The binder covers a mostly helical face of a bacterial DUF3303 domain-containing protein, along with the loops at its edges. Nonpolar side chains on this surface lie among polar and charged ones.

Target sequence: MKKFMVIETFRSGCKDLVYKRFEEKGRLLPQGLNFVESWLEKDGKRCFQLMETNNFSLFEIWIQNWNDLVDFEVIEIGEKPRAK

Starting binder, a 93-residue minibinder: NREKEIRRALKLLKKLKREEKDPKGFELFNYIIIFIYLTIIEDKTNLKEVVKKFKKLEKSIFEKVKKEVEEKADEEEIKIFNEYYDKILKKIN

The two are predicted to dock like this:
Amino acid sequence: MKKFMVIETFRSGCKDLVYKRFEEKGRLLPQGLNFVESWLEKDGKRCFQLMETNNFSLFEIWIQNWNDLVDFEVIEIGEKPRAK
Amino acid sequence: NREKEIRRALKLLKKLKREEKDPKGFELFNYIIIFIYLTIIEDKTNLKEVVKKFKKLEKSIFEKVKKEVEEKADEEEIKIFNEYYDKILKKIN
């Protein structure tokens, strides 16, 4: 499965609404798009979320459930970096 | 072409969703948009899940959304919307 880093930026005043929707409805993932893990940025403004799918179009579908509250950037993850 | 017409109709629907103040109207706009995308990519499994969401919404919300599209959209946008709207109604009846 291809892996993606999703950068989620909470829209102004919307962070609590995101958590409320999540509590009520879950992550609202379509079948075929998998959540792996997420990390909140230290200042709480963004979430970094690792996801997997073989069908990139599922991101467009999933984002409809959240794009009133969150801005998204989806970045495909390539090869592992060399150790420095 | 048809791809361009669908994109234009989707742009209108996303605008109406963003402007919608009634949570049930917002939900219906949202799932109509998702239904269109899922239909285009022929995702039958996820379409079944969206149909379940439509069945939980009241007829009055469907009528409200249809009226709003007819009032705010041009004829080309309405034609595309009605094609998908009619497909939705067939699946929930």

The binder's second helix lies along target S57, E60, I61, Q64, N65 and D68. Its first helix reaches target E60, Q64 and N67, and its third meets the target loop at P30 and Q31. All structures and binding outcomes here are computed, and none is measured. Mutations are always in the binder, and each mutant is built on the template, the best design so far.

## Mutant 1

I41M lengthens a helix 2 residue that rests on target S57, and I61D changes a helix 4 residue with no steady target contact. When both go into the binder, predicted affinity falls sharply. No reliable complex emerges. Aspartate in place of the binder's I61 may unsettle its fold, though methionine could also contribute.

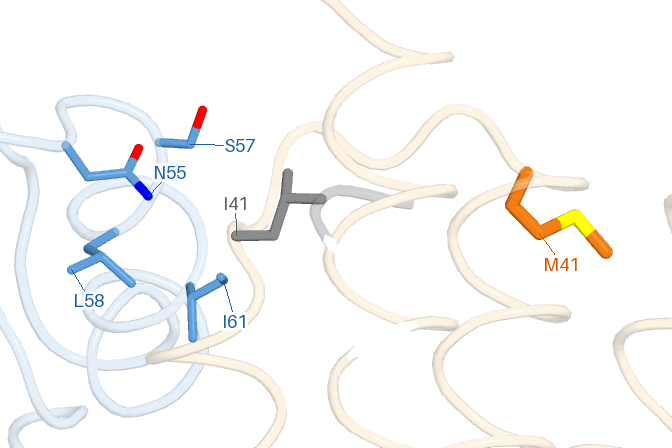
I41M overlaid on the template's pose, with the old side chain gray, the new one orange and target N55, S57, L58 and I61 blue. In every panel, a dashed line is a polar contact in that particular model; the text follows the consensus of the predictions, so the two can differ.

## Mutant 2

This mutant combines K14P, Y31F, I33L and Y37T. K14 forms a salt bridge with target E60, Y31 grazes target L28 and N65, and I33 leans on target Q64. Y37 covers target E60, I61 and Q64 and hydrogen-bonds to E60. The model expects binding to drop steeply and finds no convincing placement. Proline may disrupt helix 1, and threonine may be too short to cover the same patch.

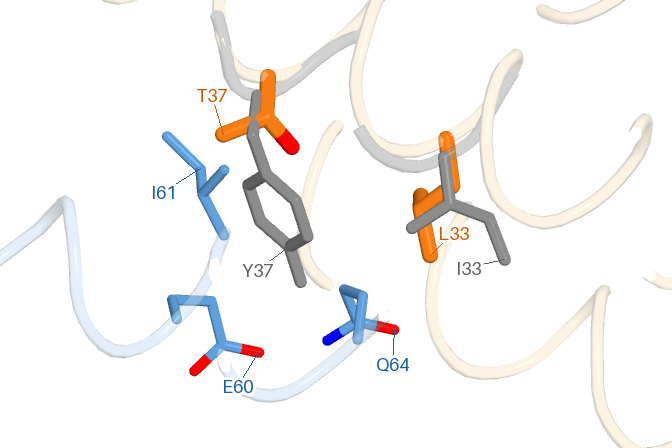
Y37T and I33L overlaid on the template's pose, near target E60, I61 and Q64.

## Mutant 3

G25L in helix 2 and K44P in helix 3 replace residues without lasting target contacts. With this pair, the complex is predicted to form more readily, and the mutant becomes the template. Neither new residue engages the target. The gain may be internal, since leucine favors a helix more than glycine does and proline can suit a helix's start.

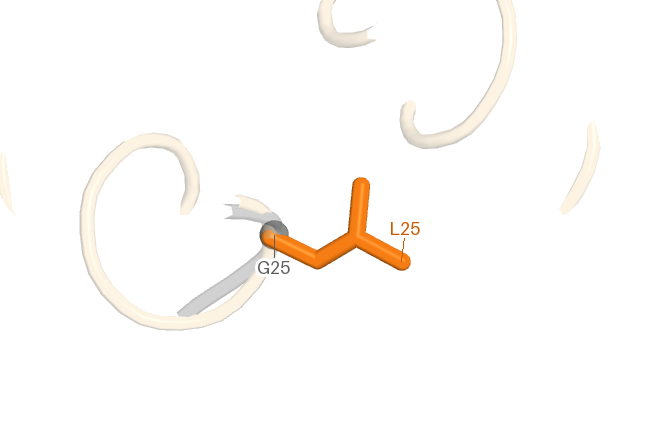
G25L, with no target residue close enough to draw.

## Mutant 4

Y37L removes the ring that covers target E60, I61 and Q64, along with its hydrogen bond to E60. I40L changes a helix 2 residue off the interface. Relative to the template, this mutant is predicted to bind far better, and both mutations carry forward. L37 packs against the same residues, and binder R7 gains a salt bridge to target E60. The smaller leucine may fit more snugly and give R7 access, but its effect cannot be separated from that of I40L.

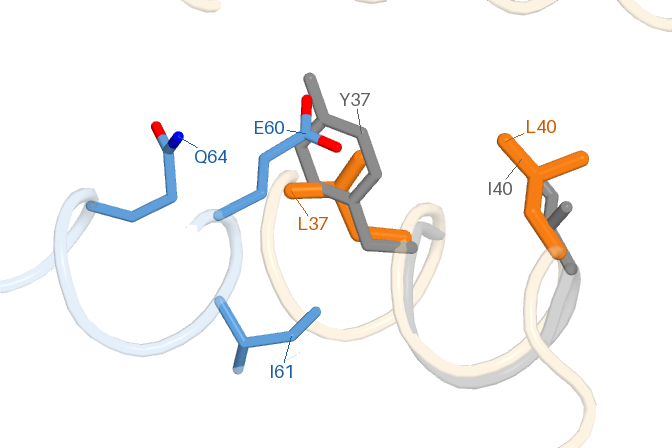
Y37L and I40L, with target E60, I61 and Q64.

## Mutant 5

N30S shortens the residue that hydrogen-bonds to target N65, and L38S replaces a leucine lying against target I61. With both in place, predicted affinity plunges. The binder has no dependable position on the target. Serine is probably too short for the hydrogen bond, too small and polar to cover the isoleucine, or both.

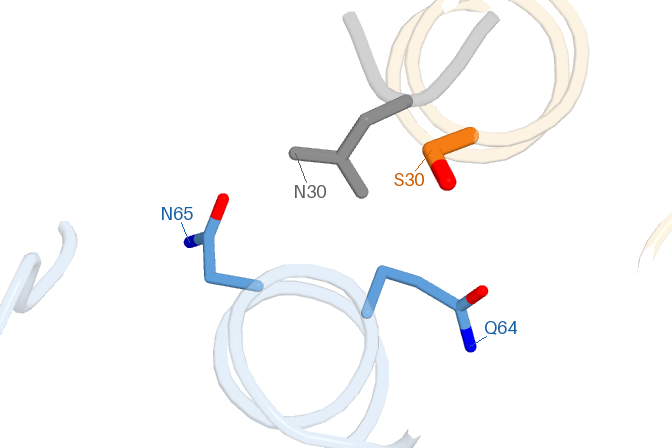
N30S beside target Q64 and N65.

## Mutant 6

F26Y adds a hydroxyl to the ring resting on target D68. N46F replaces an asparagine that sits against target P30 and Q31 and hydrogen-bonds to the Q31 backbone. The model expects much weaker binding and cannot place the binder with confidence. Phenylalanine cannot make that side-chain hydrogen bond, which may be the larger cost.

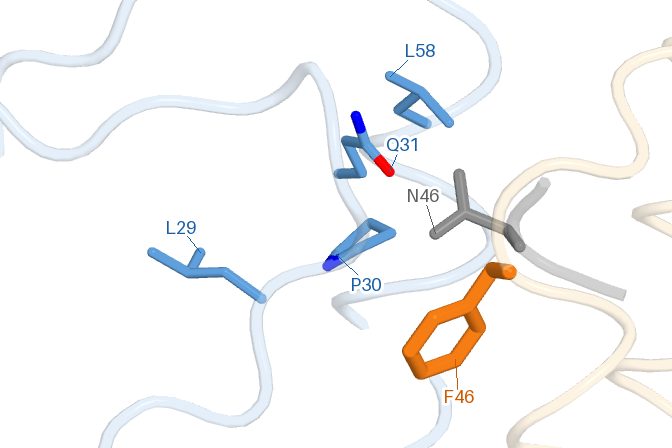
N46F among target L29, P30, Q31 and L58.

## Mutant 7

I34F enlarges a residue packed against target Q64, while L38G strips away the side chain touching target I61. The complex is predicted to form far less readily. No trustworthy arrangement appears. The ring may crowd the interface, while glycine likely leaves a gap and loosens helix 2.

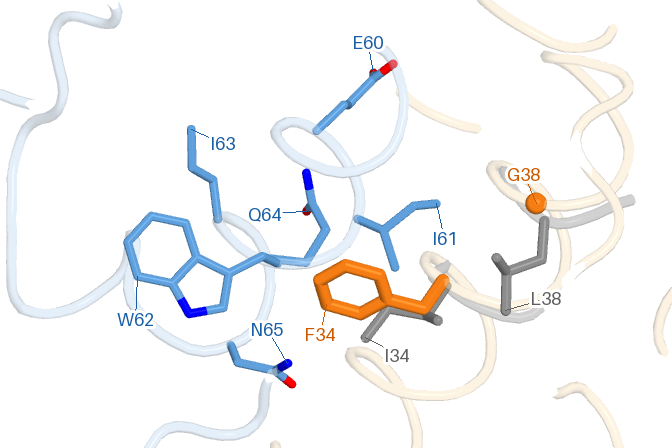
I34F and L38G overlaid on the template's pose, along target E60 to N65.

## Mutant 8

I33T alters another contact with target Q64, and D43F changes a loop residue that only brushes target L58. This mutant is expected to bind far worse than the template. Its placement is uncertain. Threonine offers less nonpolar surface, and a bulky ring might distort the loop.

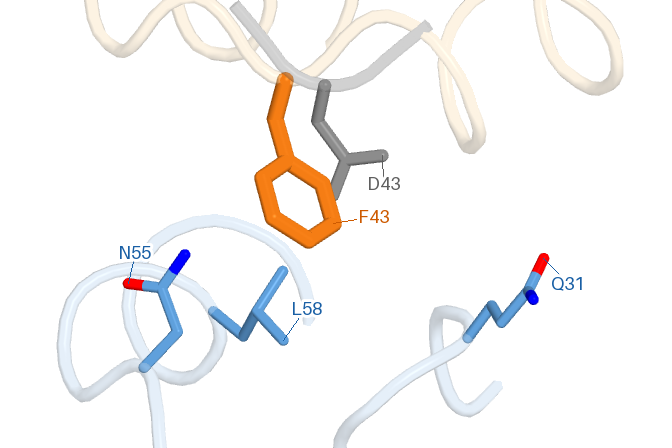
D43F near target Q31, N55 and L58.

## Mutant 9

E27Q neutralizes a helix 2 residue in faint contact with target K25. L37D replaces the leucine spanning target E60, I61 and Q64. Once both are introduced, computed affinity drops steeply. There is no reliable complex to inspect, but aspartate would put a negative charge beside target E60 and remove nonpolar cover from I61.

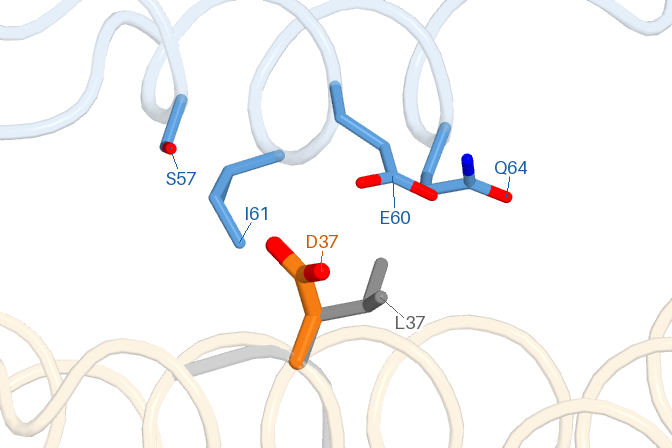
L37D overlaid on the template's pose, facing target S57, E60, I61 and Q64.

## Mutant 10

E20S lies in a loop, and K48E, E49Q and F54L lie in helix 3. None of the original residues holds a steady target contact. The model expects binding to rise, and all four mutations join the template. The replacements also stay off the target, so contacts do not explain the gain.

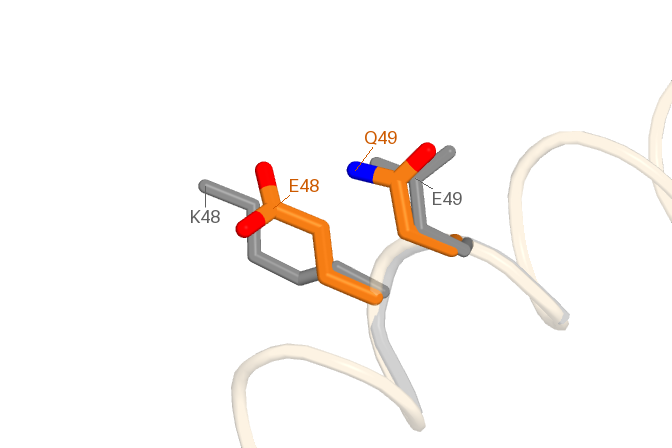
E49Q and K48E, with no target residue close enough to draw.

## Mutant 11

E5L and L16I fall in helix 1, and T45K and K53E in helix 3. Only T45 reaches the target, grazing Q31. The complex is predicted to form less readily, so the template stays. K45 touches target Q31 just as lightly and the others make no steady contact, leaving the cause unclear.

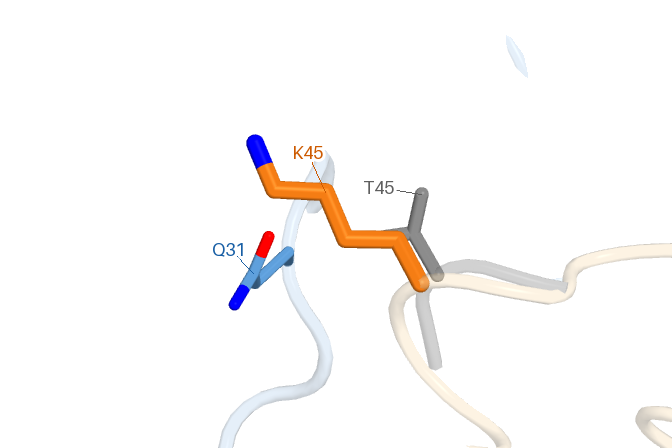
T45K next to target Q31.

## Mutant 12

Y31D changes a helix 2 residue that now has no steady target contact. I41M replaces an isoleucine now lying against target S57 and I61. Relative to the template, this mutant is predicted to bind worse. M41 keeps those contacts and adds target L58, but binder L37 loses target Q64. The longer side chain may shift helix 2, or D31 may destabilize it. Because the modelled complex survives, I61D looks the likelier cause of the larger loss in mutant 1, although the templates differ.

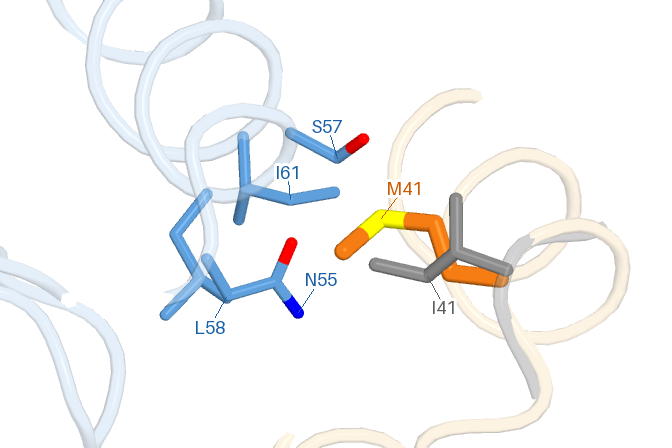
I41M with target N55, S57, L58 and I61.

## Mutant 13

I33T and L38Q put polar groups where the binder packs against target Q64 and I61, respectively. With these mutations, predicted affinity falls heavily. No convincing complex remains. Glutamine is close to leucine in size, which hints that position 38 needs nonpolar character as well as bulk, though I33T could account for the loss.

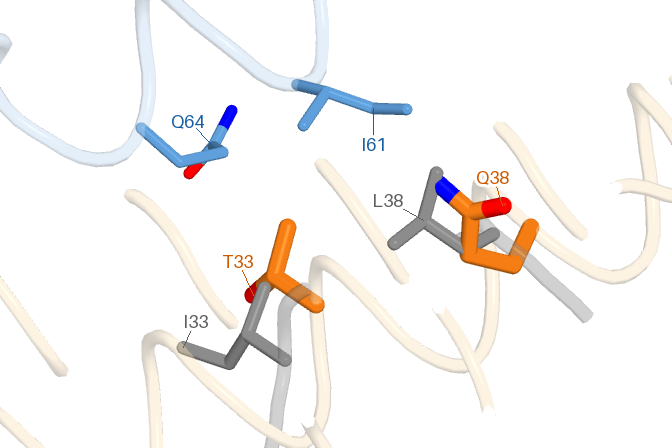
I33T and L38Q opposite target I61 and Q64.

## Mutant 14

I34F puts a ring at a contact with target Q64, and L37G removes the side chain covering target E60, I61 and Q64. The model expects a large fall in binding and gives no dependable placement. Glycine probably hollows out the middle of the interface, and the neighboring ring evidently does not compensate.

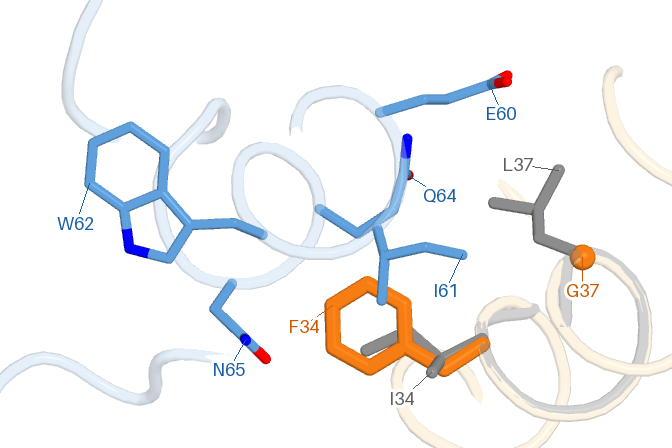
I34F and L37G overlaid on the template's pose, near target E60, I61, Q64 and N65.

## Mutant 15

K17R and N46L change residues that hydrogen-bond to the target backbone, K17 at Q64 and N46 at Q31. N46 also rests on that target loop. The complex is predicted to form much less readily, and its geometry is uncertain. Arginine can still donate hydrogen bonds, whereas leucine's side chain cannot. As in mutant 6, losing the asparagine is a plausible cause.

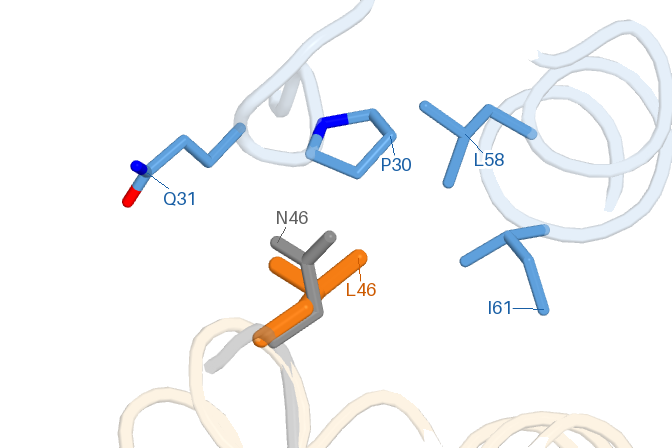
N46L overlaid on the template's pose, near target P30, Q31, L58 and I61.

## Mutant 16

This mutant carries K14E, N30L, I34V and L38D. K14 now only skims target E60 and Q64, N30 hydrogen-bonds to target N65, and I34 and L38 lie against target Q64 and I61, respectively. The mutant is expected to bind far worse than the template, and no credible complex forms. Repulsion from target E60, a lost hydrogen bond and a charge against target I61 could each contribute.

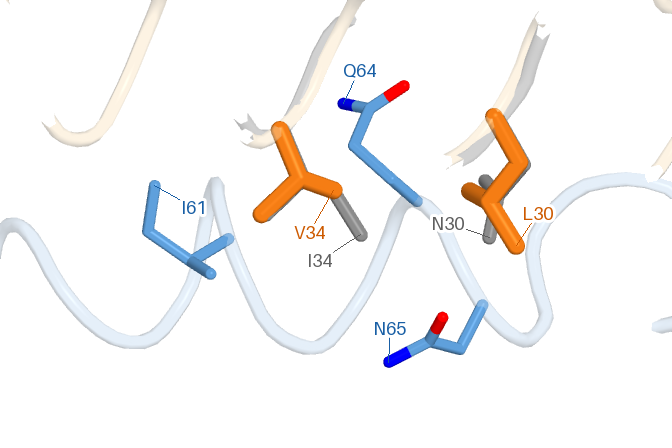
I34V and N30L overlaid on the template's pose, near target I61, Q64 and N65.

## Mutant 17

F26G, N30P, I34V and T45H alter the packing on target D68, the hydrogen bond to target N65, the packing on target Q64 and a slight touch on target Q31, respectively. Together they lower predicted affinity drastically. The model settles on no reliable arrangement. Besides removing contacts, glycine and proline likely destabilize helix 2.

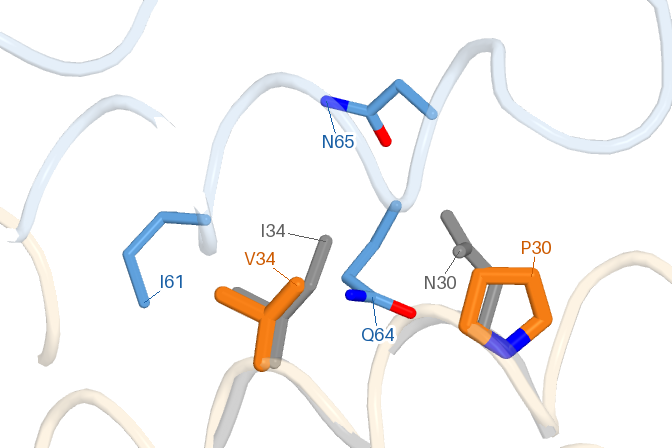
I34V and N30P overlaid on the template's pose, near target I61, Q64 and N65.

## Mutant 18

F26H, N30L, I33V and I41D run along helix 2. The original residues meet the target at D68, at N65, at Q64, and at S57 and I61, respectively. The model expects binding to fall a long way and cannot seat the binder confidently. The loss of N30's hydrogen bond and a charge near target I61 are both plausible causes.

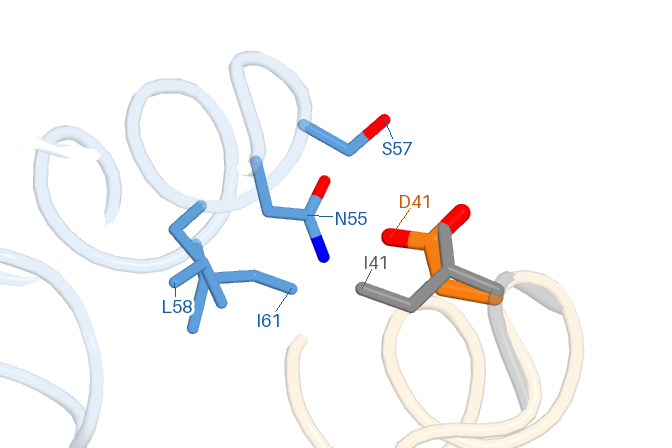
I41D overlaid on the template's pose, near target N55, S57, L58 and I61.

## The resulting design

The best design is mutant 10, which carries E20S, G25L, Y37L, I40L, K44P, K48E, E49Q and F54L. It is predicted to bind far better than the starting binder, with a confidently modelled interface.

Final sequence: NREKEIRRALKLLKKLKRESKDPKLFELFNYIIIFILLTLIEDPTNLEQVVKKLKKLEKSIFEKVKKEVEEKADEEEIKIFNEYYDKILKKIN

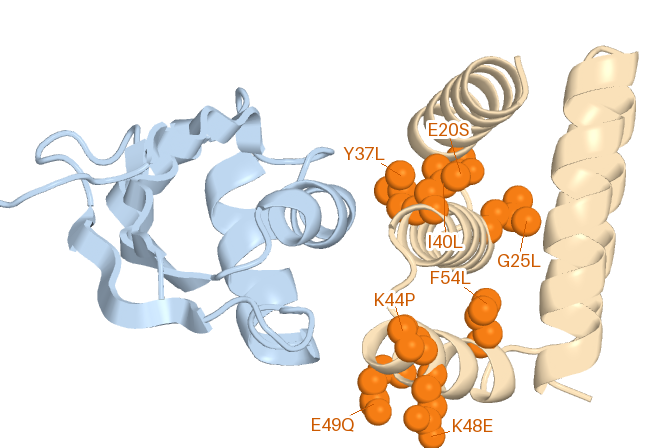
The final complex, with the target pale blue, the binder pale orange and side chains that differ from the start as orange spheres.

## What the target wants

The predictions favor a nonpolar stripe on binder helix 2. L37, L38 and I41 cover target I61, I33 and I34 join L37 against target Q64, and F26 rests on target D68. Medium-sized aliphatic side chains appear to suit the middle of this stripe, and the largest predicted gain comes with leucine at both 37 and 40.

Around the stripe, the predictions favor polar partners: binder R7 for the charge of target E60, N30 for target N65, and K17 and N46 for the target backbone at Q64 and Q31. Changes away from the interface can also move predicted binding in either direction.

The models argue against charged, polar or very small residues at 37 and 38, an aromatic ring at 34, glycine or proline along the contact face, and giving up the asparagines at 30 and 46. Every mutant combines several mutations, so these single-position preferences remain inferences.